The target is a bacterial protein annotated as a putative toxin-antitoxin system toxin component, PIN family.

Target sequence: MPRVVLDVNVLVSSLINPQGSTGQIQGAWRRDEISVITSNAIINKTEDVLRRPHIFALFPSTRAEARIQGLLALLRNQTILTPHALNLMVIEDDPEDDTIIIAAVEGNADCIVSGDRHLKNLKSYRGIPILSPAEFLAQYKIESPNIHDS

Starting binder sequence: MLTREEVIEELKKLAEKMKEAVKGAKEESYDEEMIKFIRELFLSMMYDVAEENGFDKYEVVKEVIEYFNQ

Predicted starting complex, target first:
Amino acid sequence: MPRVVLDVNVLVSSLINPQGSTGQIQGAWRRDEISVITSNAIINKTEDVLRRPHIFALFPSTRAEARIQGLLALLRNQTILTPHALNLMVIEDDPEDDTIIIAAVEGNADCIVSGDRHLKNLKSYRGIPILSPAEFLAQYKIESPNIHDS
Amino acid sequence: MLTREEVIEELKKLAEKMKEAVKGAKEESYDEEMIKFIRELFLSMMYDVAEENGFDKYEVVKEVIEYFNQ
């Protein structure tokens, strides 16, 4: 079972585009096929983003609030929580990317999943690879379940 | 699997939504870091759509971005 840190944009995208690679990753998470490592810094940022009116408006689903609450429940109850105690400056001018890397180091992650070009350009940090959502699904051979029936 | 033309159309739809979300965020006086996040979020989704359908995500996304910069 891979130990993985999910970037904030991966978490948010999984609700906006549930049929895409990030939605498939959330499905694997809900099935306990991956171990998600996170921190309160990541959780708080994710909630802040999801509550912004112009982000919330991207959820045309009649169940948008329920989907948001479901993701927040996963983050709070089905994760390995890290303390965010390390003081690292890895990405110049992008402290939120440092937050992701800190969680990965503190949690001994097997990988980071991110679509962010800056994180992807690192390719790895301290032996922790940084994968796109599609790369992650392919590498860990996660099949695409139909999440419409959930 | 979408065709290349269908992928380009989906990317254009995402780019339009990004433009609308950024405009709304600026009207609400969101800080620059949140506006940057919105841009990266949509860019990430565009990369995912291209990659899911077997295309070079950097080439097809660049084509769409250049289209919008004209």
């Amino acid at each position: 079972m891979p130990r993985v840190v999910l970037d904030v944009n991966v978490l948010v995208s999984s609700l906006i585009n549930p049929q895409g690679s990030t939605g498939q990753i959330q499905g694997a998470w809900r099935r306990d096929e991956i171990s998600v490592i996170t921190s309160n810094a990541i959780i708080n940022k994710t909630e802040d983003v999801l509550r912004r009116p112009h982000i919330f408006a991207l959820f045309p689903s009649t169940r948008a609030e329920a989907r948001i609450q479901g993701l927040l429940a996963l983050l709070r109850n089905q994760t390995i929580l890290t303390p965010h105690a390390l003081n690292l400056m890895v990405i110049e001018d992008d402290p939120e990317d440092d937050t992701i890397i800190i969680a990965a180091v503190e949690g001994n992650a097997d990988c980071i999943v991110s679509g962010d070009r800056h994180l992807k350009n690192l390719k790895s940090y301290r032996g922790i690879p940084i994968l796109s959502p599609a790369e992650f699904l392919a590498q860990y051979k996660i099949e695409s379940p139909n999440i419409h029936d959930s | 699997m979408l065709t290349r033309e269908e992928v380009i159309e989906e990317l254009k739809k995402l780019a339009e939504k990004m433009k609308e979300a950024v405009k709304g965020a600026k009207e609400e006086s969101y800080d620059e870091e949140m506006i940057k996040f919105i841009r990266e979020l949509f860019l990430s989704m565009m990369y995912d759509v291209a990659e899911e359908n077997g295309f070079d995500k950097y080439e097809v996304v660049k084509e769409v971005i250049e289209y919008f910069n004209q």

Each effect below reflects a model's assessment of a predicted interface, so structures and outcomes alike were computed, not measured.

The first design, L43Y, was predicted to be neutral. Neither leucine nor tyrosine at this position in the binder's second helix kept a steady contact with the target, which probably explains the indifference. The starting binder remained the current lead.

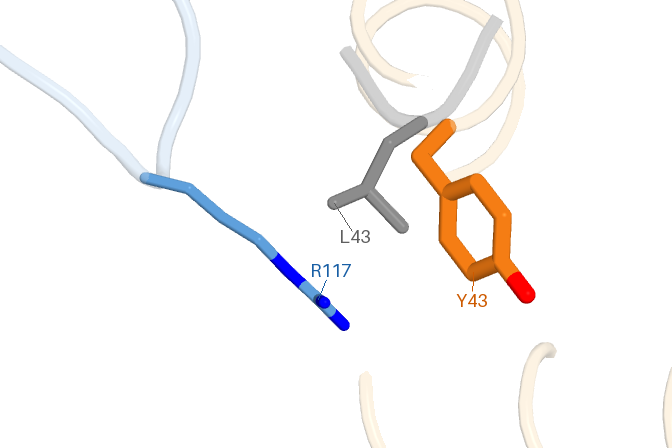
L43Y near target R117, with the old side chain in gray, the new one in orange and target residues in blue. In every panel, a dashed line is a polar contact in that particular model; the text follows the consensus of the predictions, so the two can differ.

E40F+E52D was predicted to be severely damaging, and the model could not place the binder with confidence. Binder E40 had sat near the like-charged target D116, while binder E52 had rested against target G20 and hydrogen bonded to the backbone and side chain of S21. A shorter aspartate might not reach S21, and phenylalanine offers an acidic patch no complementary charge, but the two effects could not be separated.

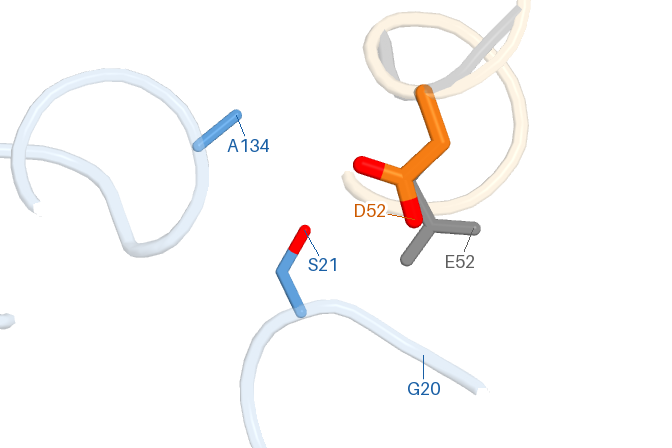
E52D, overlaid on the earlier design's pose, with target G20, S21 and A134.

With Y47D, the binder was far more likely to bind, by the model. The tyrosine, in the second helix, had only grazed target G115 and R117, whereas the aspartate formed a salt bridge with R117. Elsewhere, binder L43 settled against R117 and binder D31 paired with target R52, although the backbone hydrogen bond from binder G24 to target H54 was lost. Trading a marginal aromatic contact for a charge pair probably drove the gain. This design became the current lead.

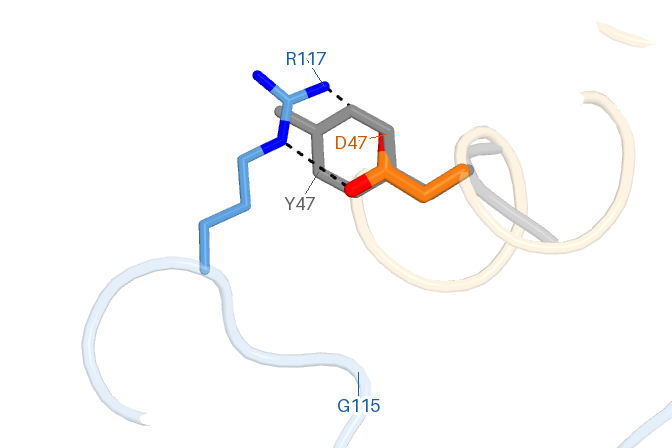
Y47D with target G115 and R117.

M34L+E40K, also in the second helix, was predicted to be beneficial. Binder E40 had faced the negative charges of target D94 and D116, and the lysine instead formed salt bridges with D94, D97 and D116. Binder L34 kept the methionine's contact with target R52 but not those with V49 and H54. Turning repulsion into attraction is the more obvious explanation, though neither substitution was tested alone. Both were carried forward in the current lead.

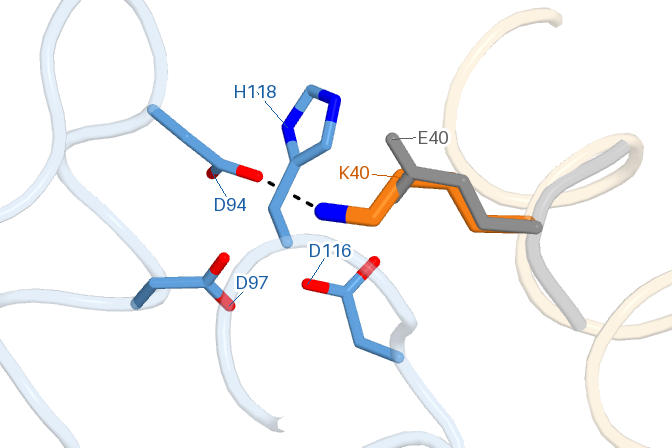
E40K with target D94, D97, D116 and H118.

The model rated L43Y+M45W as strongly deleterious. Binder W45 kept the methionine's contacts with target S13 and I16 and added a hydrogen bond to S13, while Y43 gave up the leucine's packing against target R117. Binder K40, L41 and D48 also lost their contacts with target D116, S13 and P133, respectively. Those losses along the helix suggest that the larger side chains disturbed its seating.

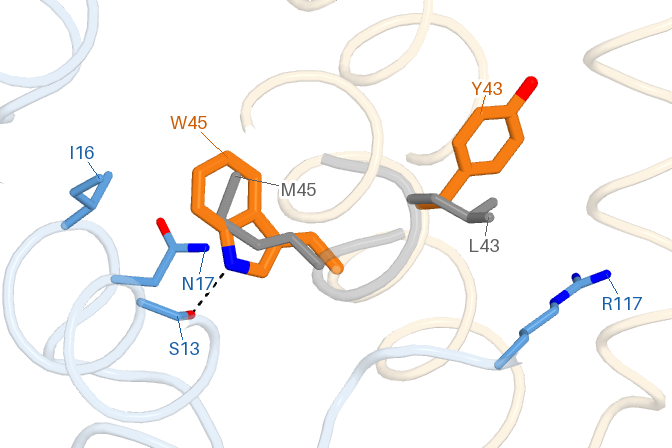
L43Y+M45W with target S13, I16, N17 and R117.

A25Y, in the binder's first helix, was predicted to be damaging. Like the alanine, the tyrosine lay against target H54, and it also hydrogen bonded to the backbone of H54 and I55. However, neighboring binder G24 lost its own backbone hydrogen bond to H54. The ring may have been too large for this close approach.

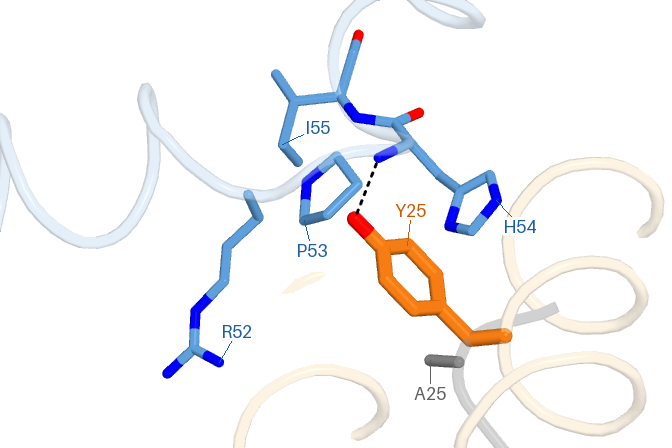
A25Y with target R52, P53, H54 and I55.

A25S+Y58D was predicted to be tolerated, with no clear gain, and was not kept. The small serine preserved the contact with target H54. In the binder's third helix, D58 replaced the tyrosine's packing against target R117 with a salt bridge, and binder D47 picked up target K120. Since D47 already paired with R117 in the current lead, another acid may have had little to add.

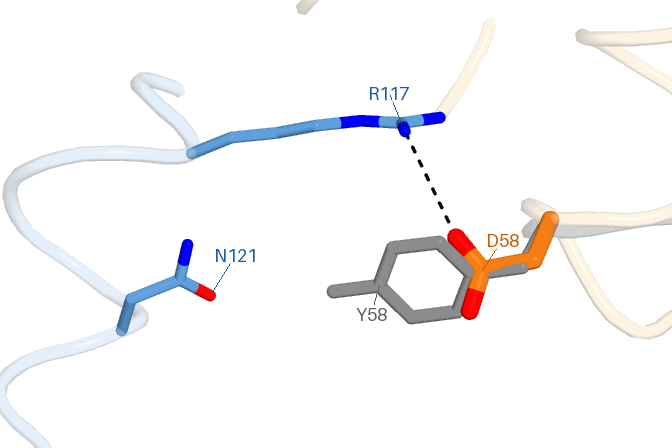
Y58D with target R117 and N121.

F37Y+L41Q left the binder much less likely to bind, by the model, and no reliable binding mode emerged. In the current lead, binder F37 lay against target V8, N9, V12 and V49, and binder L41 against N9, V12 and S13. Both substitutions brought polar groups to this largely nonpolar patch, where shedding their water would probably be costly.

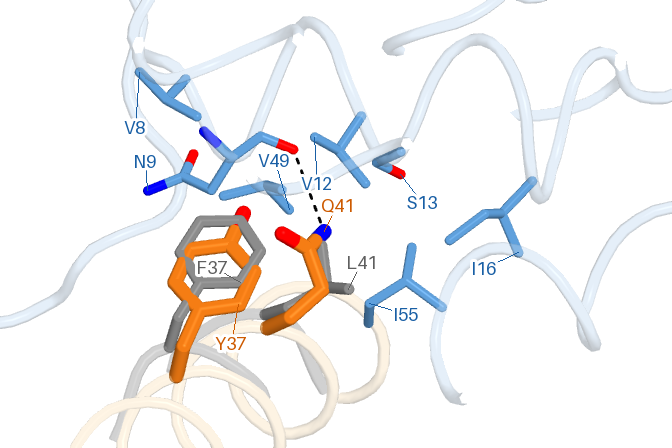
F37Y+L41Q with target V8, N9, V12, S13, I16, V49 and I55.

A25V+E28D was predicted to be advantageous. Binder V25 packed against target H54 as the alanine had, and the shorter D28 retained the glutamate's hydrogen bond to H54 without its packing. Binder F37 lost contact with target N9, and binder K40 with target D97. The contacts do not readily explain the gain, though valine may have filled the space beside H54 without the bulk of tyrosine. The pair was carried forward together in the current lead.

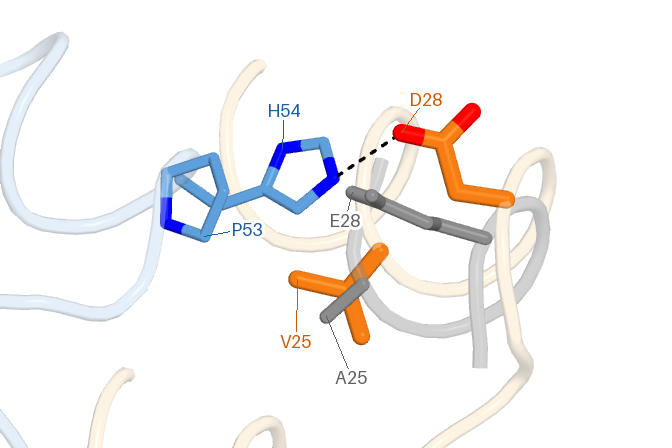
A25V+E28D with target P53 and H54.

Applied to this lead, L43Y+M45W was predicted to be deleterious. Binder Y43 again lost the contact with target R117. This time W45 lay against target I16 and N17, where methionine had touched S13 and I16. In both backgrounds, the rigid indole may have fitted less well than a slender, flexible methionine.

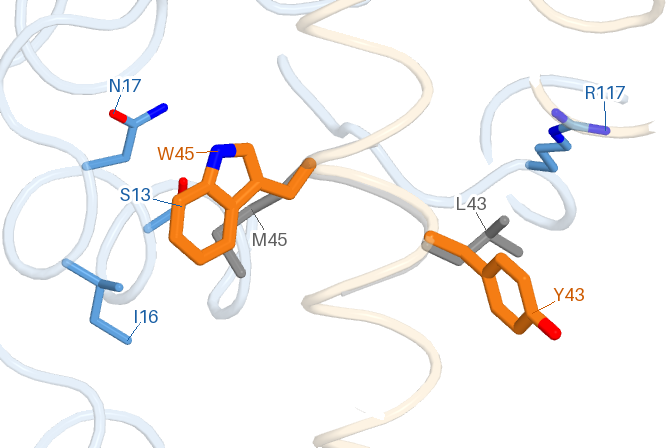
L43Y+M45W with target S13, I16, N17 and R117.

For L41M+K57A, the prediction was a damaging effect. Binder M41 kept the leucine's contacts with target N9, V12 and S13 and extended to I16. In the third helix, A57 removed a positive charge near target R117 and scarcely touched that residue. Both changes looked favorable on paper, so the contacts alone did not account for the result.

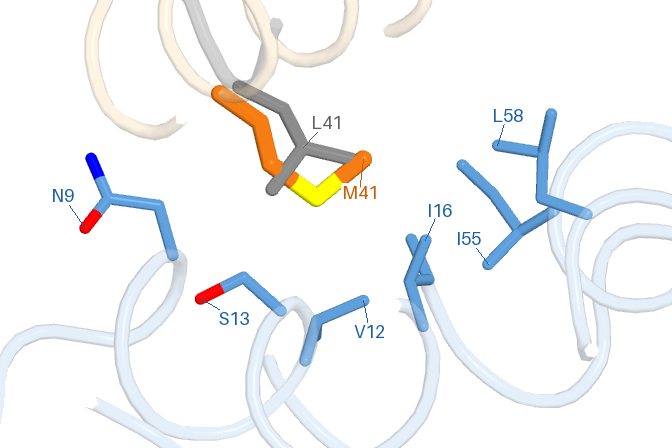
L41M with target N9, V12, S13, I16, I55 and L58.

S29D, in the loop between the binder's first two helices, was predicted to be neutral. The serine had no lasting target contact, and the aspartate formed a salt bridge with target R52. Binder D31 already paired with that arginine, which may have made the addition redundant. The current lead was unchanged.

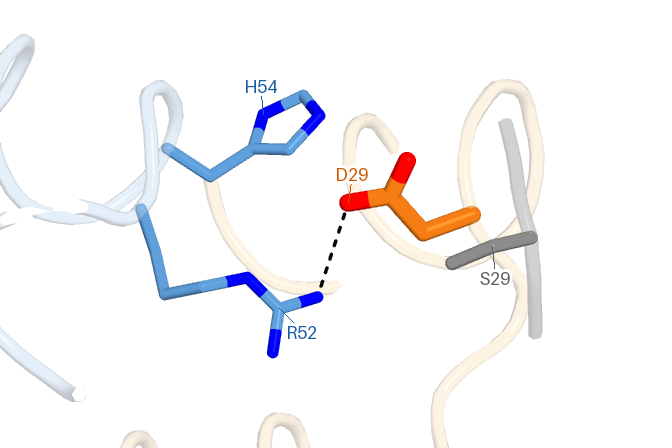
S29D with target R52 and H54.

E52M+K62G was about as likely to bind as the current lead, by the model, and was not adopted. Binder M52 rested against target G20 but lacked the glutamate's hydrogen bonds to S21. Binder D48 left target P133 and took over the bonding to S21, which may have compensated. Binder position 62, in the third helix, stayed clear of the target as either residue.

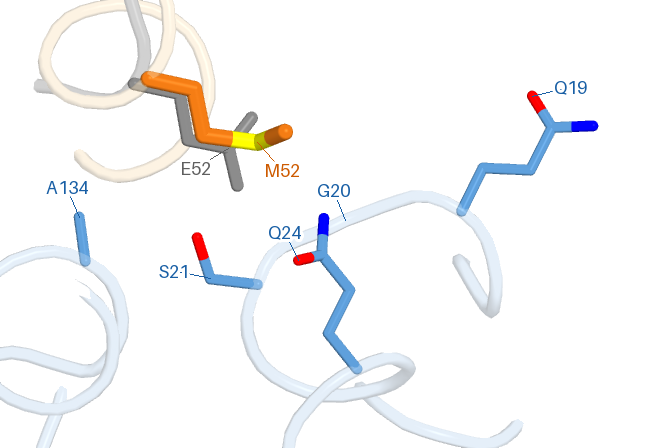
E52M with target Q19, G20, S21, Q24 and A134.

On its own in the current lead, L43Y was predicted to be tolerated and was not kept. The leucine's packing against target R117 disappeared, while binder E51 gained a salt bridge with target K120. The position 43 contact therefore seemed dispensable, pointing to M45W as the main liability when the two were combined.

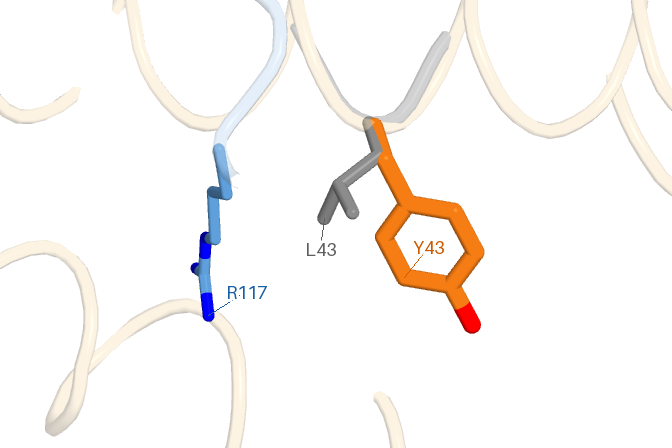
L43Y with target R117.

L41Q alone was predicted to be deleterious. The glutamine still touched target N9 and V12 and hydrogen bonded to the N9 backbone, but it lost the leucine's contact with S13. Binder S44 also gained a hydrogen bond to the backbone of target G115. These polar contacts apparently did not repay the loss of a hydrophobic side chain in the middle of the interface.

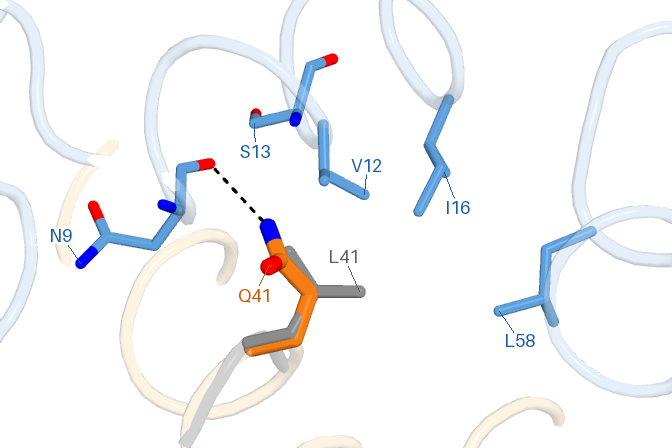
L41Q with target N9, V12, S13, I16 and L58.

A21G+I38Q was predicted to be highly damaging. Binder A21 had only brushed target H54 and L58, and the glycine brushed H54 alone. Binder Q38 still met target I55, as the isoleucine had, but binder L34 and F37 lost their contacts with I55, and D28 lost its hydrogen bond to H54. An amide may have disrupted the nonpolar cluster around I55, while glycine may have loosened the first helix. Their shares could not be separated.

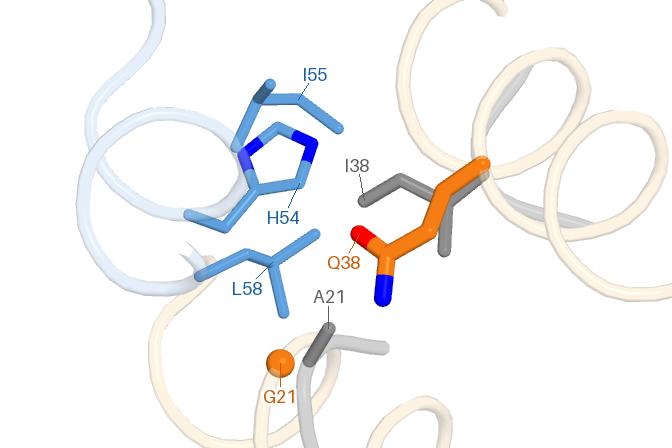
A21G+I38Q with target H54, I55 and L58.

The single substitution L41M made the binder less likely to bind, by the model. The methionine touched target V12, S13 and I16 but lost the leucine's contact with N9. This suggests that L41M could account for the earlier result with K57A. Since glutamine also fared worse, the site appeared to favor leucine's branched shape as well as its hydrophobicity.

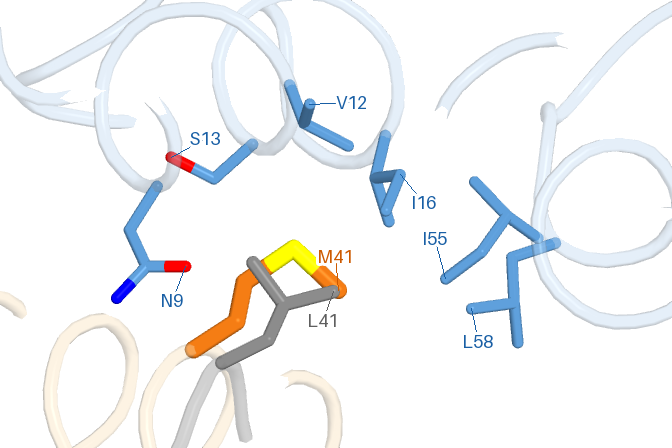
L41M with target N9, V12, S13, I16, I55 and L58.

The predicted effect of K36W+S44A was neutral, leaving the current lead in place. Binder position 36 stayed peripheral, with lysine skimming target D93 and tryptophan skimming D94. Binder A44 sat against target G115 just as serine had, suggesting that the hydroxyl was not needed there.

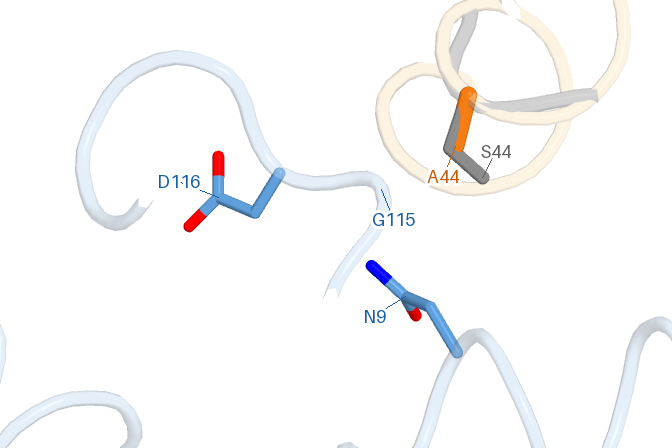
S44A with target N9, G115 and D116.

F42W+S44Y was predicted to be severely deleterious, with no dependable placement of the binder on the target. Binder F42 had packed against target L58, and binder S44 against target G115. Glycine lets a partner approach the backbone closely, so tyrosine may have had no room where serine and alanine fitted. The larger tryptophan could also have contributed.

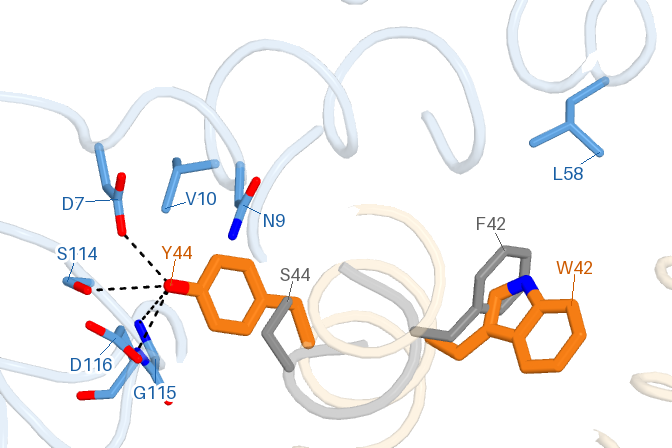
F42W+S44Y with target D7, N9, V10, L58, S114, G115 and D116.

The best design overall was A25V+E28D+M34L+E40K+Y47D. It had a confidently modelled interface and was predicted to be far more likely to bind than the starting binder.

Final binder sequence: MLTREEVIEELKKLAEKMKEAVKGVKEDSYDEELIKFIRKLFLSMMDDVAEENGFDKYEVVKEVIEYFNQ

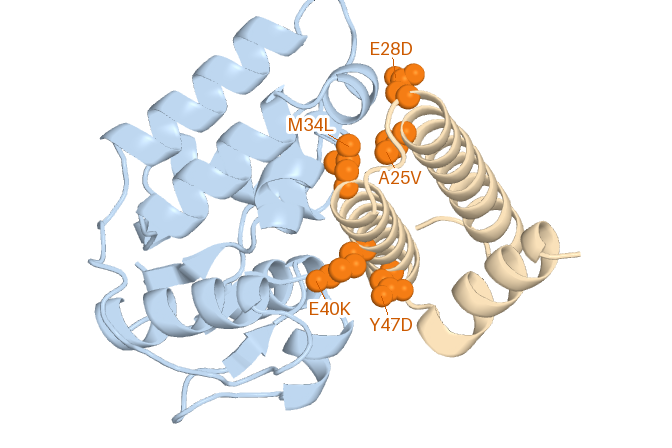
The final complex, with the target in pale blue, the binder in pale orange and the side chains that differ from the start as orange spheres.

The predictions favored a binder whose second helix lays well-fitted hydrophobic side chains along the target. Binder F37 and I38 met the patch around target V8, V12, V49 and I55, binder L41 and M45 covered the stretch from target N9 to I16, and binder F42 met target L58. Around this core, they favored complementary charges: an acid at binder position 47 for target R117, the clearest single gain, and probably a lysine at 40 for target D94 and D116. Beside target H54, the preferred combination was a compact valine at binder position 25 and a hydrogen-bonding aspartate at 28. Position 44 suited a small residue against target G115.

The predictions disfavored glutamine or methionine at binder position 41, tyrosine at 25 and, by inference, tryptophan at 45. Paired substitutions also cautioned against polar groups at 37 and 38, extra bulk at 42 and 44, and E40F+E52D. Additional acids aimed at already paired target arginines brought no predicted benefit, while binder positions 29, 36, 43 and 62 tolerated the changes tried.